# A minibinder against a Christiangramia Hsp90 activator homologue

The starting design was a 63-residue minibinder that lay against its target with all three helices. The target was the Activator of Hsp90 ATPase homologue 1/2-like C-terminal domain-containing protein from Christiangramia, possibly a single domain of it.

Target sequence: MKKVHYEIEINCSKEEVFSIMLDKEHYREWTAEFNPTSHYEGSWEEGSKILFLGETEDGNKGGMYSLIEKLEPNKFISIKHLGMLEKGKETSFDNDLYENYYLENTSGSALLKVEIDTEDDWIEYFDNTWPKALQKLKEVCEKKC

Starting design: KRKFRSEEEEREYRRKVRENAEELLKVYEKLKKRFGGDLEEVLRELRKYAADIVPHFLDFLER

Structure prediction before any mutation:
Amino acid sequence: MKKVHYEIEINCSKEEVFSIMLDKEHYREWTAEFNPTSHYEGSWEEGSKILFLGETEDGNKGGMYSLIEKLEPNKFISIKHLGMLEKGKETSFDNDLYENYYLENTSGSALLKVEIDTEDDWIEYFDNTWPKALQKLKEVCEKKC
Amino acid sequence: KRKFRSEEEEREYRRKVRENAEELLKVYEKLKKRFGGDLEEVLRELRKYAADIVPHFLDFLER
Repeated sequence: MKKVHYEIEINCSKEEVFSIMLDKEHYREWTAEFNPTSHYEGSWEEGSKILFLGETEDGNKGGMYSLIEKLEPNKFISIKHLGMLEKGKETSFDNDLYENYYLENTSGSALLKVEIDTEDDWIEYFDNTWPKALQKLKEVCEKKC
Repeated sequence: KRKFRSEEEEREYRRKVRENAEELLKVYEKLKKRFGGDLEEVLRELRKYAADIVPHFLDFLER
């Protein structure tokens, strides 16, 4: 198990970034870089179950079911990915996989850091996709803040 | 059946699906080498980090 780290400075407050990043419509917008149908079902509350989903043109849904293990408003989110969803069926992962978000203010801007559990075979994929998604998040935030 | 609000929206959707599938193909080929072509294991591992896009990817592979 490896961890990859990405960061981006966004010219908004951490409160604005936190709100925009997690809003359902804006979430679809910045995560479209991974999957144009990317969205979530659930709530951003500590201890809540949340689903990260995509769907085909035929309406077949796939994704992950996850736990919001820790949430400190405007500061920190720890997501524990528990397993996958396929056609409504949940299949647990053998190991927990964490996706963590850190936000802090820096001289009138926000610094967002993302920390993701991964494996060697996936590092290039993450390096080619996560920075692009974060750049999109920056653009979405700065257009609205 | 997905409905698009415009031809531009449909073109952007299909471009993103193709672009993302091409990146995922690189991982798929690495996993095939690692697991000796055991497709069930490859798909299980692929879903570990990309479960939400695997359906699009499988459609991409069939064309």

Binder helix 1 ran from target Pro36 and Glu57 to the target helix bearing Trp122 and Tyr125. Helix 2 faced target Met84, Leu97, Glu119 and Trp122, while helix 3 met target Asn35 and the strand from Leu53 to Thr56.

All structures and effects on binding described here were computed, not measured. Each trial altered the best design so far, the incumbent, and was compared with it.

Trial 1. I53K made predicted affinity much lower. Binder Ile53 had rested against target Asn35, and the lysine variant could not be placed reliably. The cost of burying a charge near the target's aromatic residues is a plausible cause.

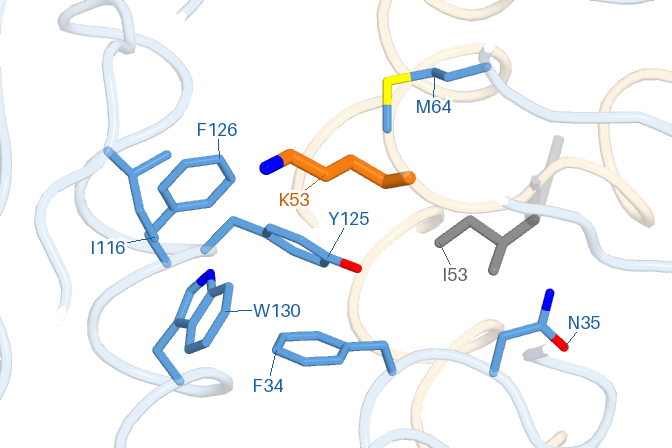
I53K overlaid on the earlier pose near target Phe34, Asn35 and Tyr125, with the old side chain gray, the new one orange and target residues blue. In every panel, a dashed line is a polar contact in that particular model; the description keeps to bonds found in a majority of the models.

Trial 2. With R2D/Y49T, predicted affinity fell. Binder Tyr49 had touched target Leu97, Thr118, Trp122 and Phe126 and hydrogen-bonded to Glu119, whereas threonine reached only Trp122, with a hydrogen bond. Binder Asp2 also lost the arginine's contact with target Glu57. Either loss could have mattered.

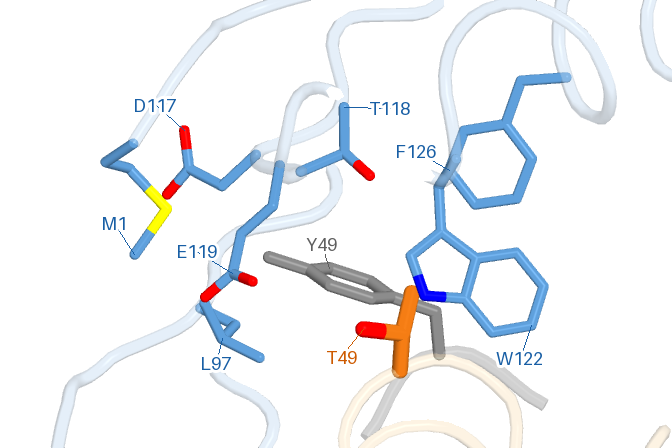
Y49T among target Leu97, Glu119, Trp122 and Phe126.

Trial 3. Y49D caused a steep fall in predicted affinity. No dependable pose emerged. Aspartate removed the ring that had spanned a largely hydrophobic patch and would have put a negative charge near target Glu119, both probably costly.

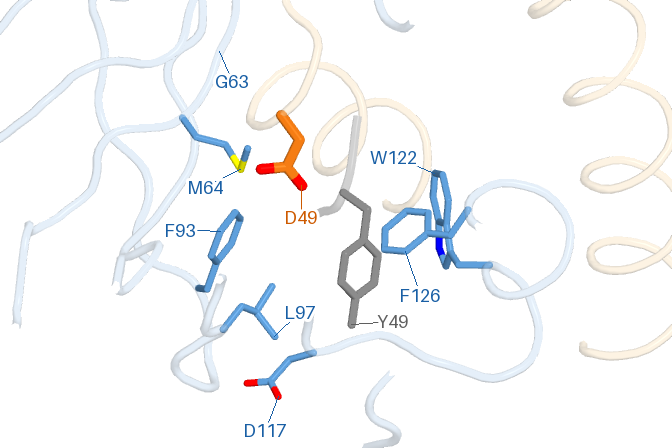
Y49D overlaid on the earlier pose near target Leu97, Trp122 and Phe126.

Trial 4. Predicted affinity was lower with L46S. Binder Leu46 had leaned on target Trp122, which serine only grazed. New contacts from helix 3 did not compensate, suggesting that this tryptophan needed hydrophobic cover.

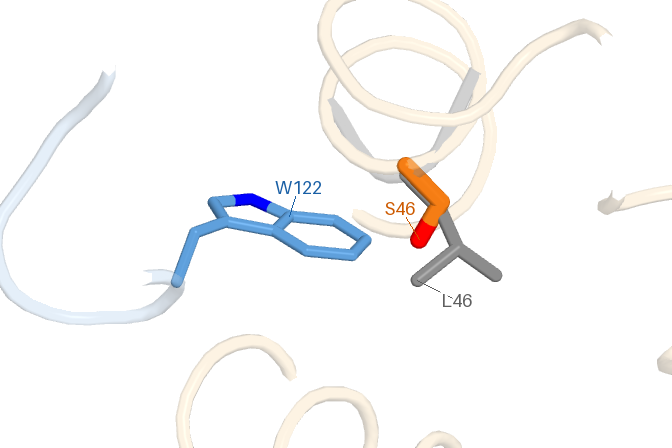
L46S beside target Trp122.

Trial 5. E23P lowered predicted affinity. Binder Glu23 had touched target Tyr125 and hydrogen-bonded to Asn128, and proline kept only the Tyr125 contact. Lacking a backbone amide hydrogen, it may also have disturbed helix 1.

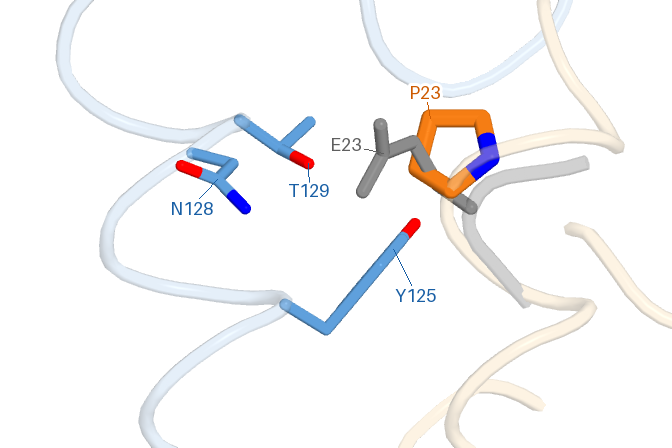
E23P near target Tyr125, Asn128 and Thr129.

Trial 6. R44M left predicted affinity about the same and was not kept. Binder Arg44's salt bridge to target Asp94 gave way to methionine packing against target Met84, apparently an even exchange.

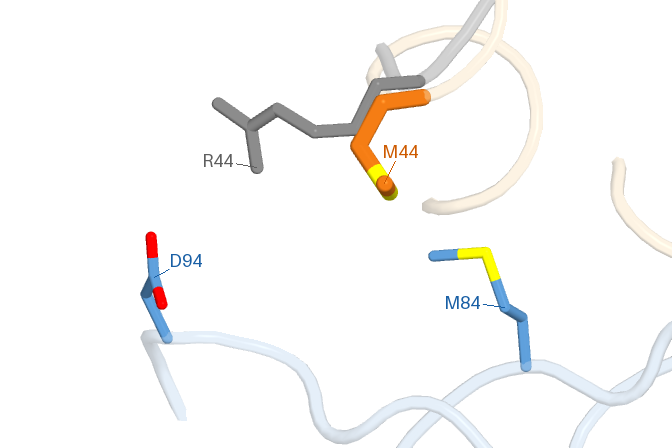
R44M with target Met84 and Asp94.

Trial 7. After R47H, predicted affinity was essentially unchanged, so the starting design remained the incumbent. Histidine preserved binder Arg47's contact with target Met84 but lost the salt bridge to Glu86. That bridge may have been dispensable, or offset by a new hydrogen bond from binder His56 to target Asn35.

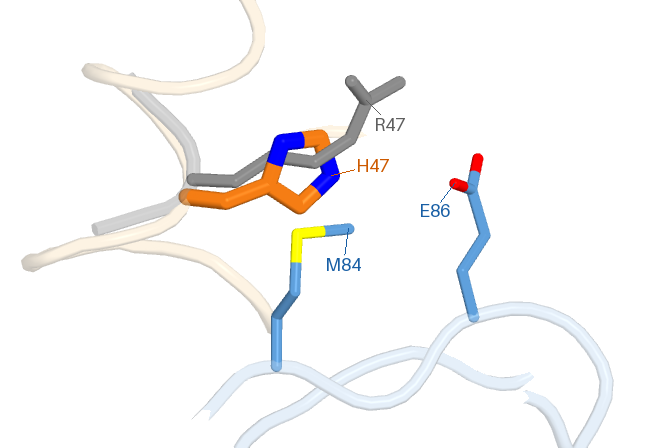
R47H with target Met84 and Glu86.

Trial 8. With E45N, predicted affinity rose sharply, and the variant became the incumbent. Binder Glu45 had sat close to the like charge of target Glu119. Neutral asparagine hydrogen-bonded to both Glu119 and Trp122 of the target, probably turning a repulsion into an attraction. Binder Lys48 also gained a hydrogen bond to target Asn95.

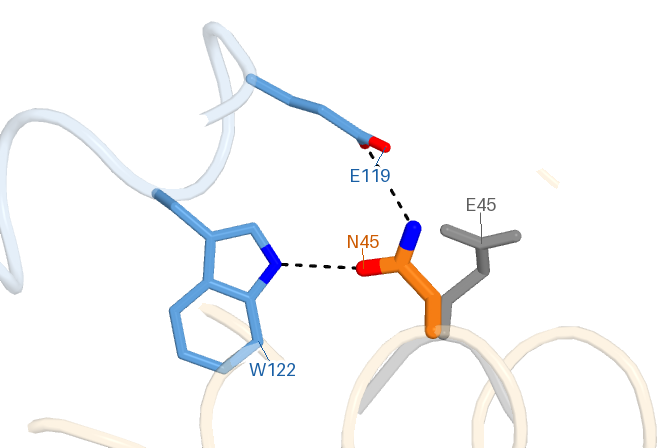
E45N beside target Glu119 and Trp122.

Trial 9. K30Y/I53M gave far lower predicted affinity. Binder Lys30 had touched target Asp121 and formed a salt bridge with Glu124, while binder Ile53 had lain against target Phe34 and Asn35. Neither replacement held a consistent contact, and the binder shifted. The effects of the two changes could not be separated.

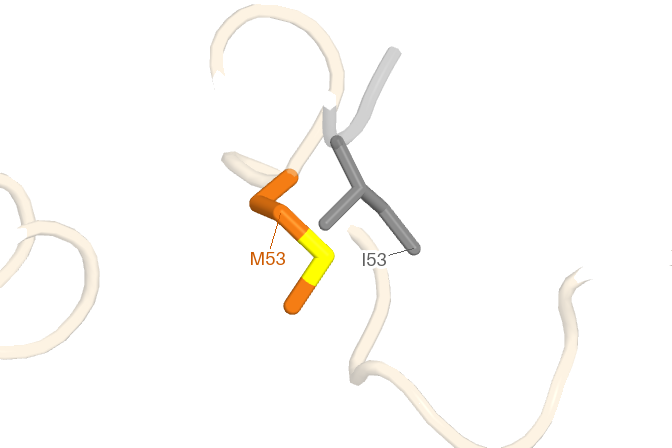
I53M with the old binder overlaid on the new pose and no target residue close enough to draw.

Trial 10. A51P made little difference to predicted affinity and was set aside. Like binder Ala51, proline fitted against target Gly63 and Met64. A backbone hydrogen bond to Gly63 appeared, perhaps balanced by losses that included binder Lys48's salt bridge to target Glu119.

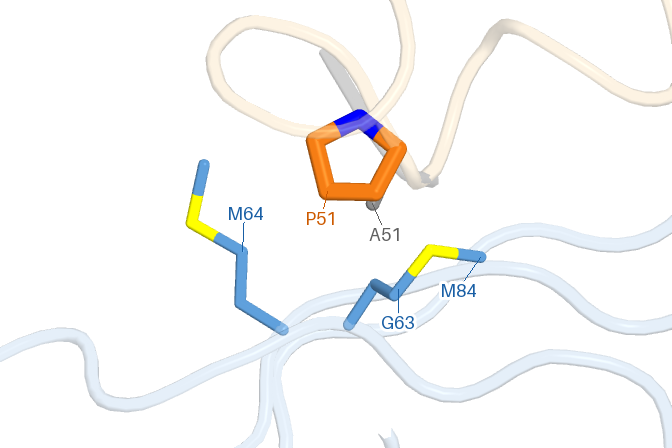
A51P near target Gly63, Met64 and Met84.

Trial 11. Under K30M/R47S, predicted affinity fell a long way. The variant had no trustworthy pose. Binder Lys30 and Arg47 had paired with target Glu124 and Glu86, and neither replacement carried a charge. Trial 7 suggested that the Glu86 bridge could be spared, but serine also offered less to target Met84 than histidine had, so neither change can be singled out.

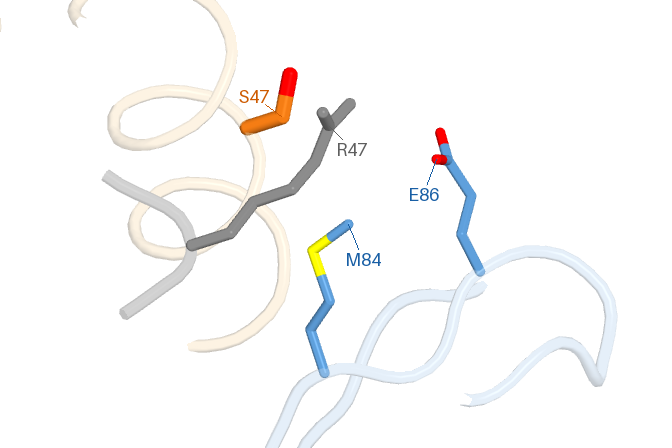
R47S overlaid on the earlier pose beside target Met84 and Glu86.

Trial 12. A51Q resulted in much lower predicted affinity. Binder Ala51 had sat against the target strand at Gly63 and Met64, and with glutamine the binder's placement became uncertain. Since compact proline was tolerated, the longer polar side chain probably lacked room.

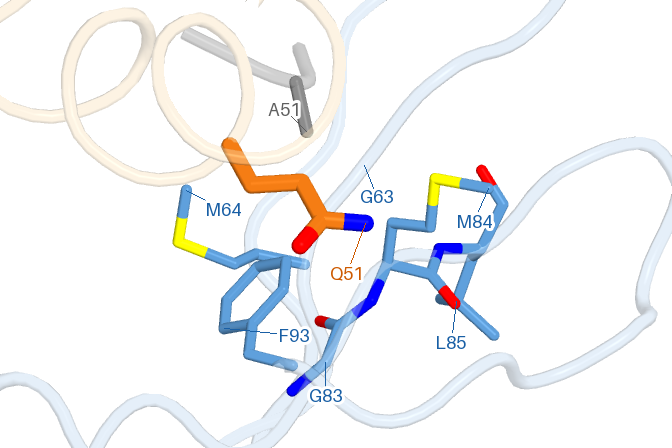
A51Q overlaid on the earlier pose near target Gly63, Met64 and Met84.

Trial 13. With E23L/D59E, predicted affinity was higher, and both changes joined E45N in the incumbent. Binder Leu23 gave up glutamate's hydrogen bond but laid a hydrophobic side chain against target Tyr125 and Asn128. Binder Asp59 had scarcely reached target Thr56, whereas the longer glutamate hydrogen-bonded to Thr56 and Asn60, despite the nearby charge of target Asp58. Either change, or both, could explain the gain.

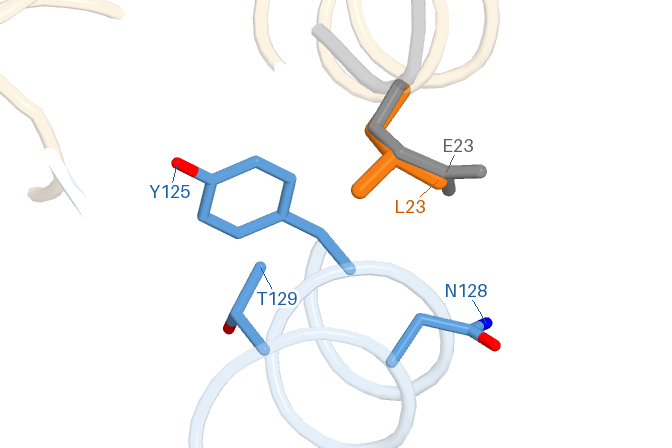
E23L near target Tyr125, Asn128 and Thr129.

Trial 14. The reversion N45E made predicted affinity fall sharply. Binder Asn45's hydrogen bonds to target Glu119 and Trp122 vanished, and the like charges were neighbours again. Binder Lys48 also lost its links to target Asp94 and Asn95. This supported the reading of trial 8.

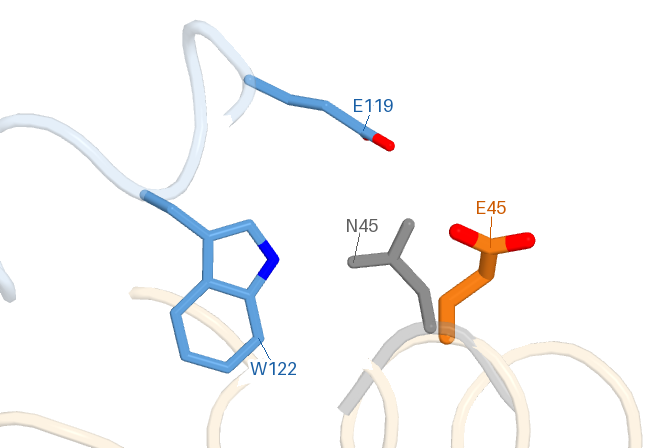
N45E beside target Glu119 and Trp122.

Trial 15. I53F raised predicted affinity and was carried forward. Phenylalanine touched target Asn35, as isoleucine had, but lost the contact with Phe34, so its own contacts did not explain the gain. Binder Phe4 now reached target Glu57, and binder His56 settled against target Thr37 and Glu55, hinting at a better fit nearby.

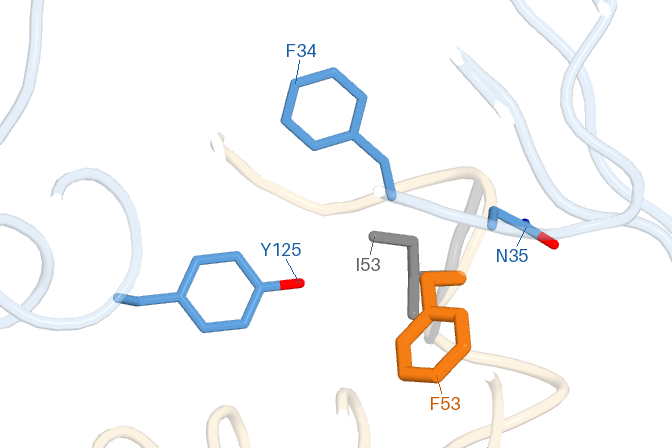
I53F with target Phe34, Asn35 and Tyr125.

Trial 16. After H56N, predicted affinity was far lower. Binder His56 had lain against target Thr37, Glu55 and Thr56 and hydrogen-bonded to the Glu55 backbone. Asparagine retained only Thr56. Binder Phe4 and Tyr13 lost contacts too, suggesting that this end of the interface had loosened.

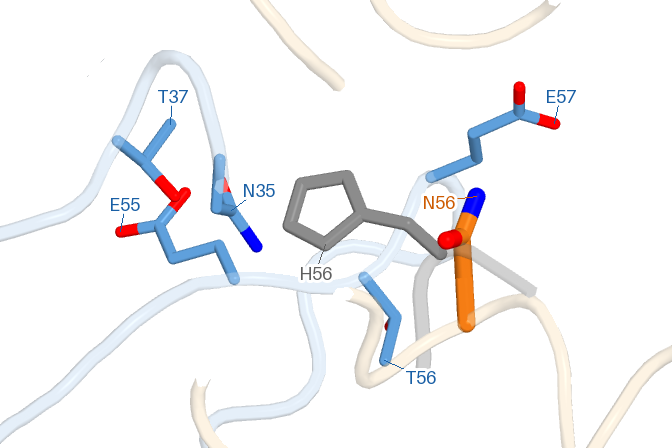
H56N near target Thr37, Glu55 and Thr56.

Trial 17. K1M/D52L brought a large fall in predicted affinity. Binder Leu52 still touched target Leu53 but lost the aspartate's hydrogen bonds to Asn35. Binder Lys1 had only brushed target Glu57, and methionine made no lasting contact. Position 52 therefore seems the likelier cause, although it was not changed alone.

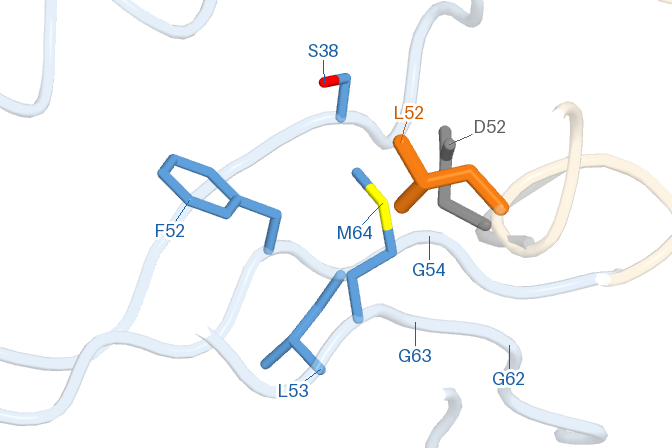
D52L near target Leu53, Gly54 and Gly63.

Trial 18. With H56I, predicted affinity held about level, and the incumbent stayed. Isoleucine lost histidine's hydrogen bond but still packed against target Glu55 and Thr56, while binder Arg2 gained a backbone hydrogen bond to target Glu57. The histidine's bond was apparently not essential.

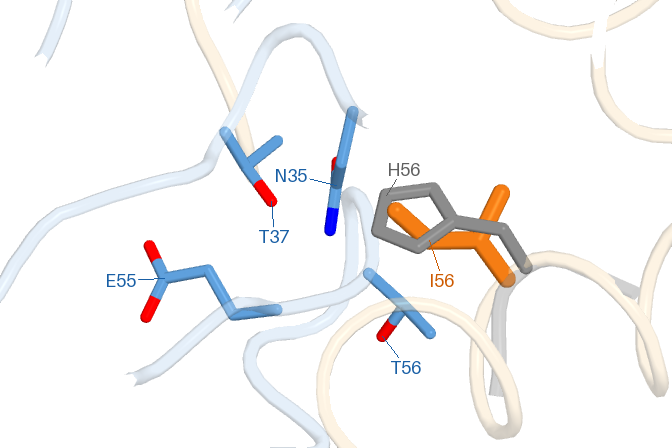
H56I near target Thr37, Glu55 and Thr56.

Trial 19. H56Q produced no clear shift in predicted affinity and was not adopted. Glutamine kept the contacts with target Glu55 and Thr56, including the backbone hydrogen bond, and added a bond to target Asn35. Histidine, isoleucine and glutamine all reached Glu55 while asparagine did not, so reach may have mattered more than polarity.

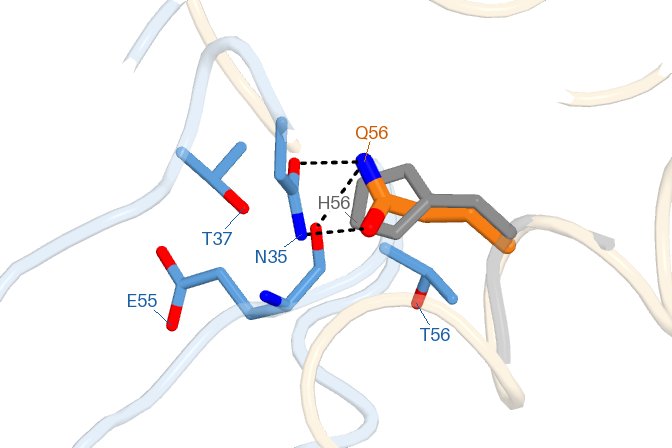
H56Q near target Asn35, Glu55 and Thr56.

The best design overall came from trial 15 and carried E23L/E45N/I53F/D59E. Its predicted affinity was far higher than the starting design's, and its interface was modelled with confidence.

Final design: KRKFRSEEEEREYRRKVRENAELLLKVYEKLKKRFGGDLEEVLRNLRKYAADFVPHFLEFLER

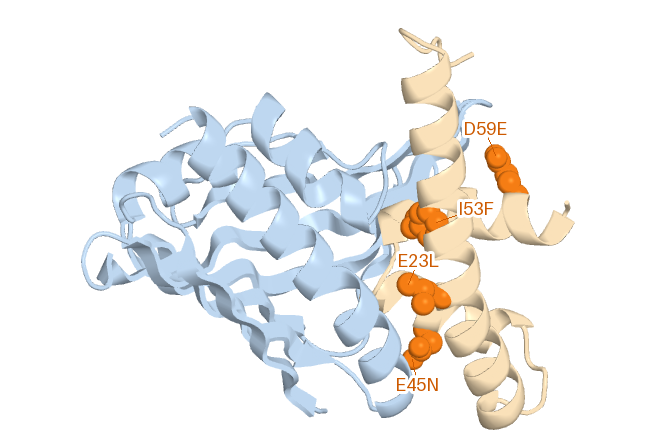
The final complex, with the target pale blue, the binder pale orange and the side chains that differ from the start as orange spheres.

Around target Glu119 and Trp122, the predictions favored a neutral hydrogen-bonding residue at binder position 45, the clearest gain, alongside hydrophobic Leu46 and aromatic Tyr49. Along helix 3 they favored a compact residue at 51, phenylalanine at 53, and a side chain at 56 able to reach target Glu55. Binder Leu23 and Glu59 were favored as a pair. Keeping binder Lys30 by target Glu124 and binder Asp52 by target Asn35 also looked preferable, though only on the evidence of combined changes. Binder positions 44 and 47 each tolerated losing a salt bridge when the replacement touched target Met84.

In the binder, the predictions disfavored acidic residues at 45 or 49, serine at 46, proline at 23, glutamine at 51, lysine at 53 and asparagine at 56.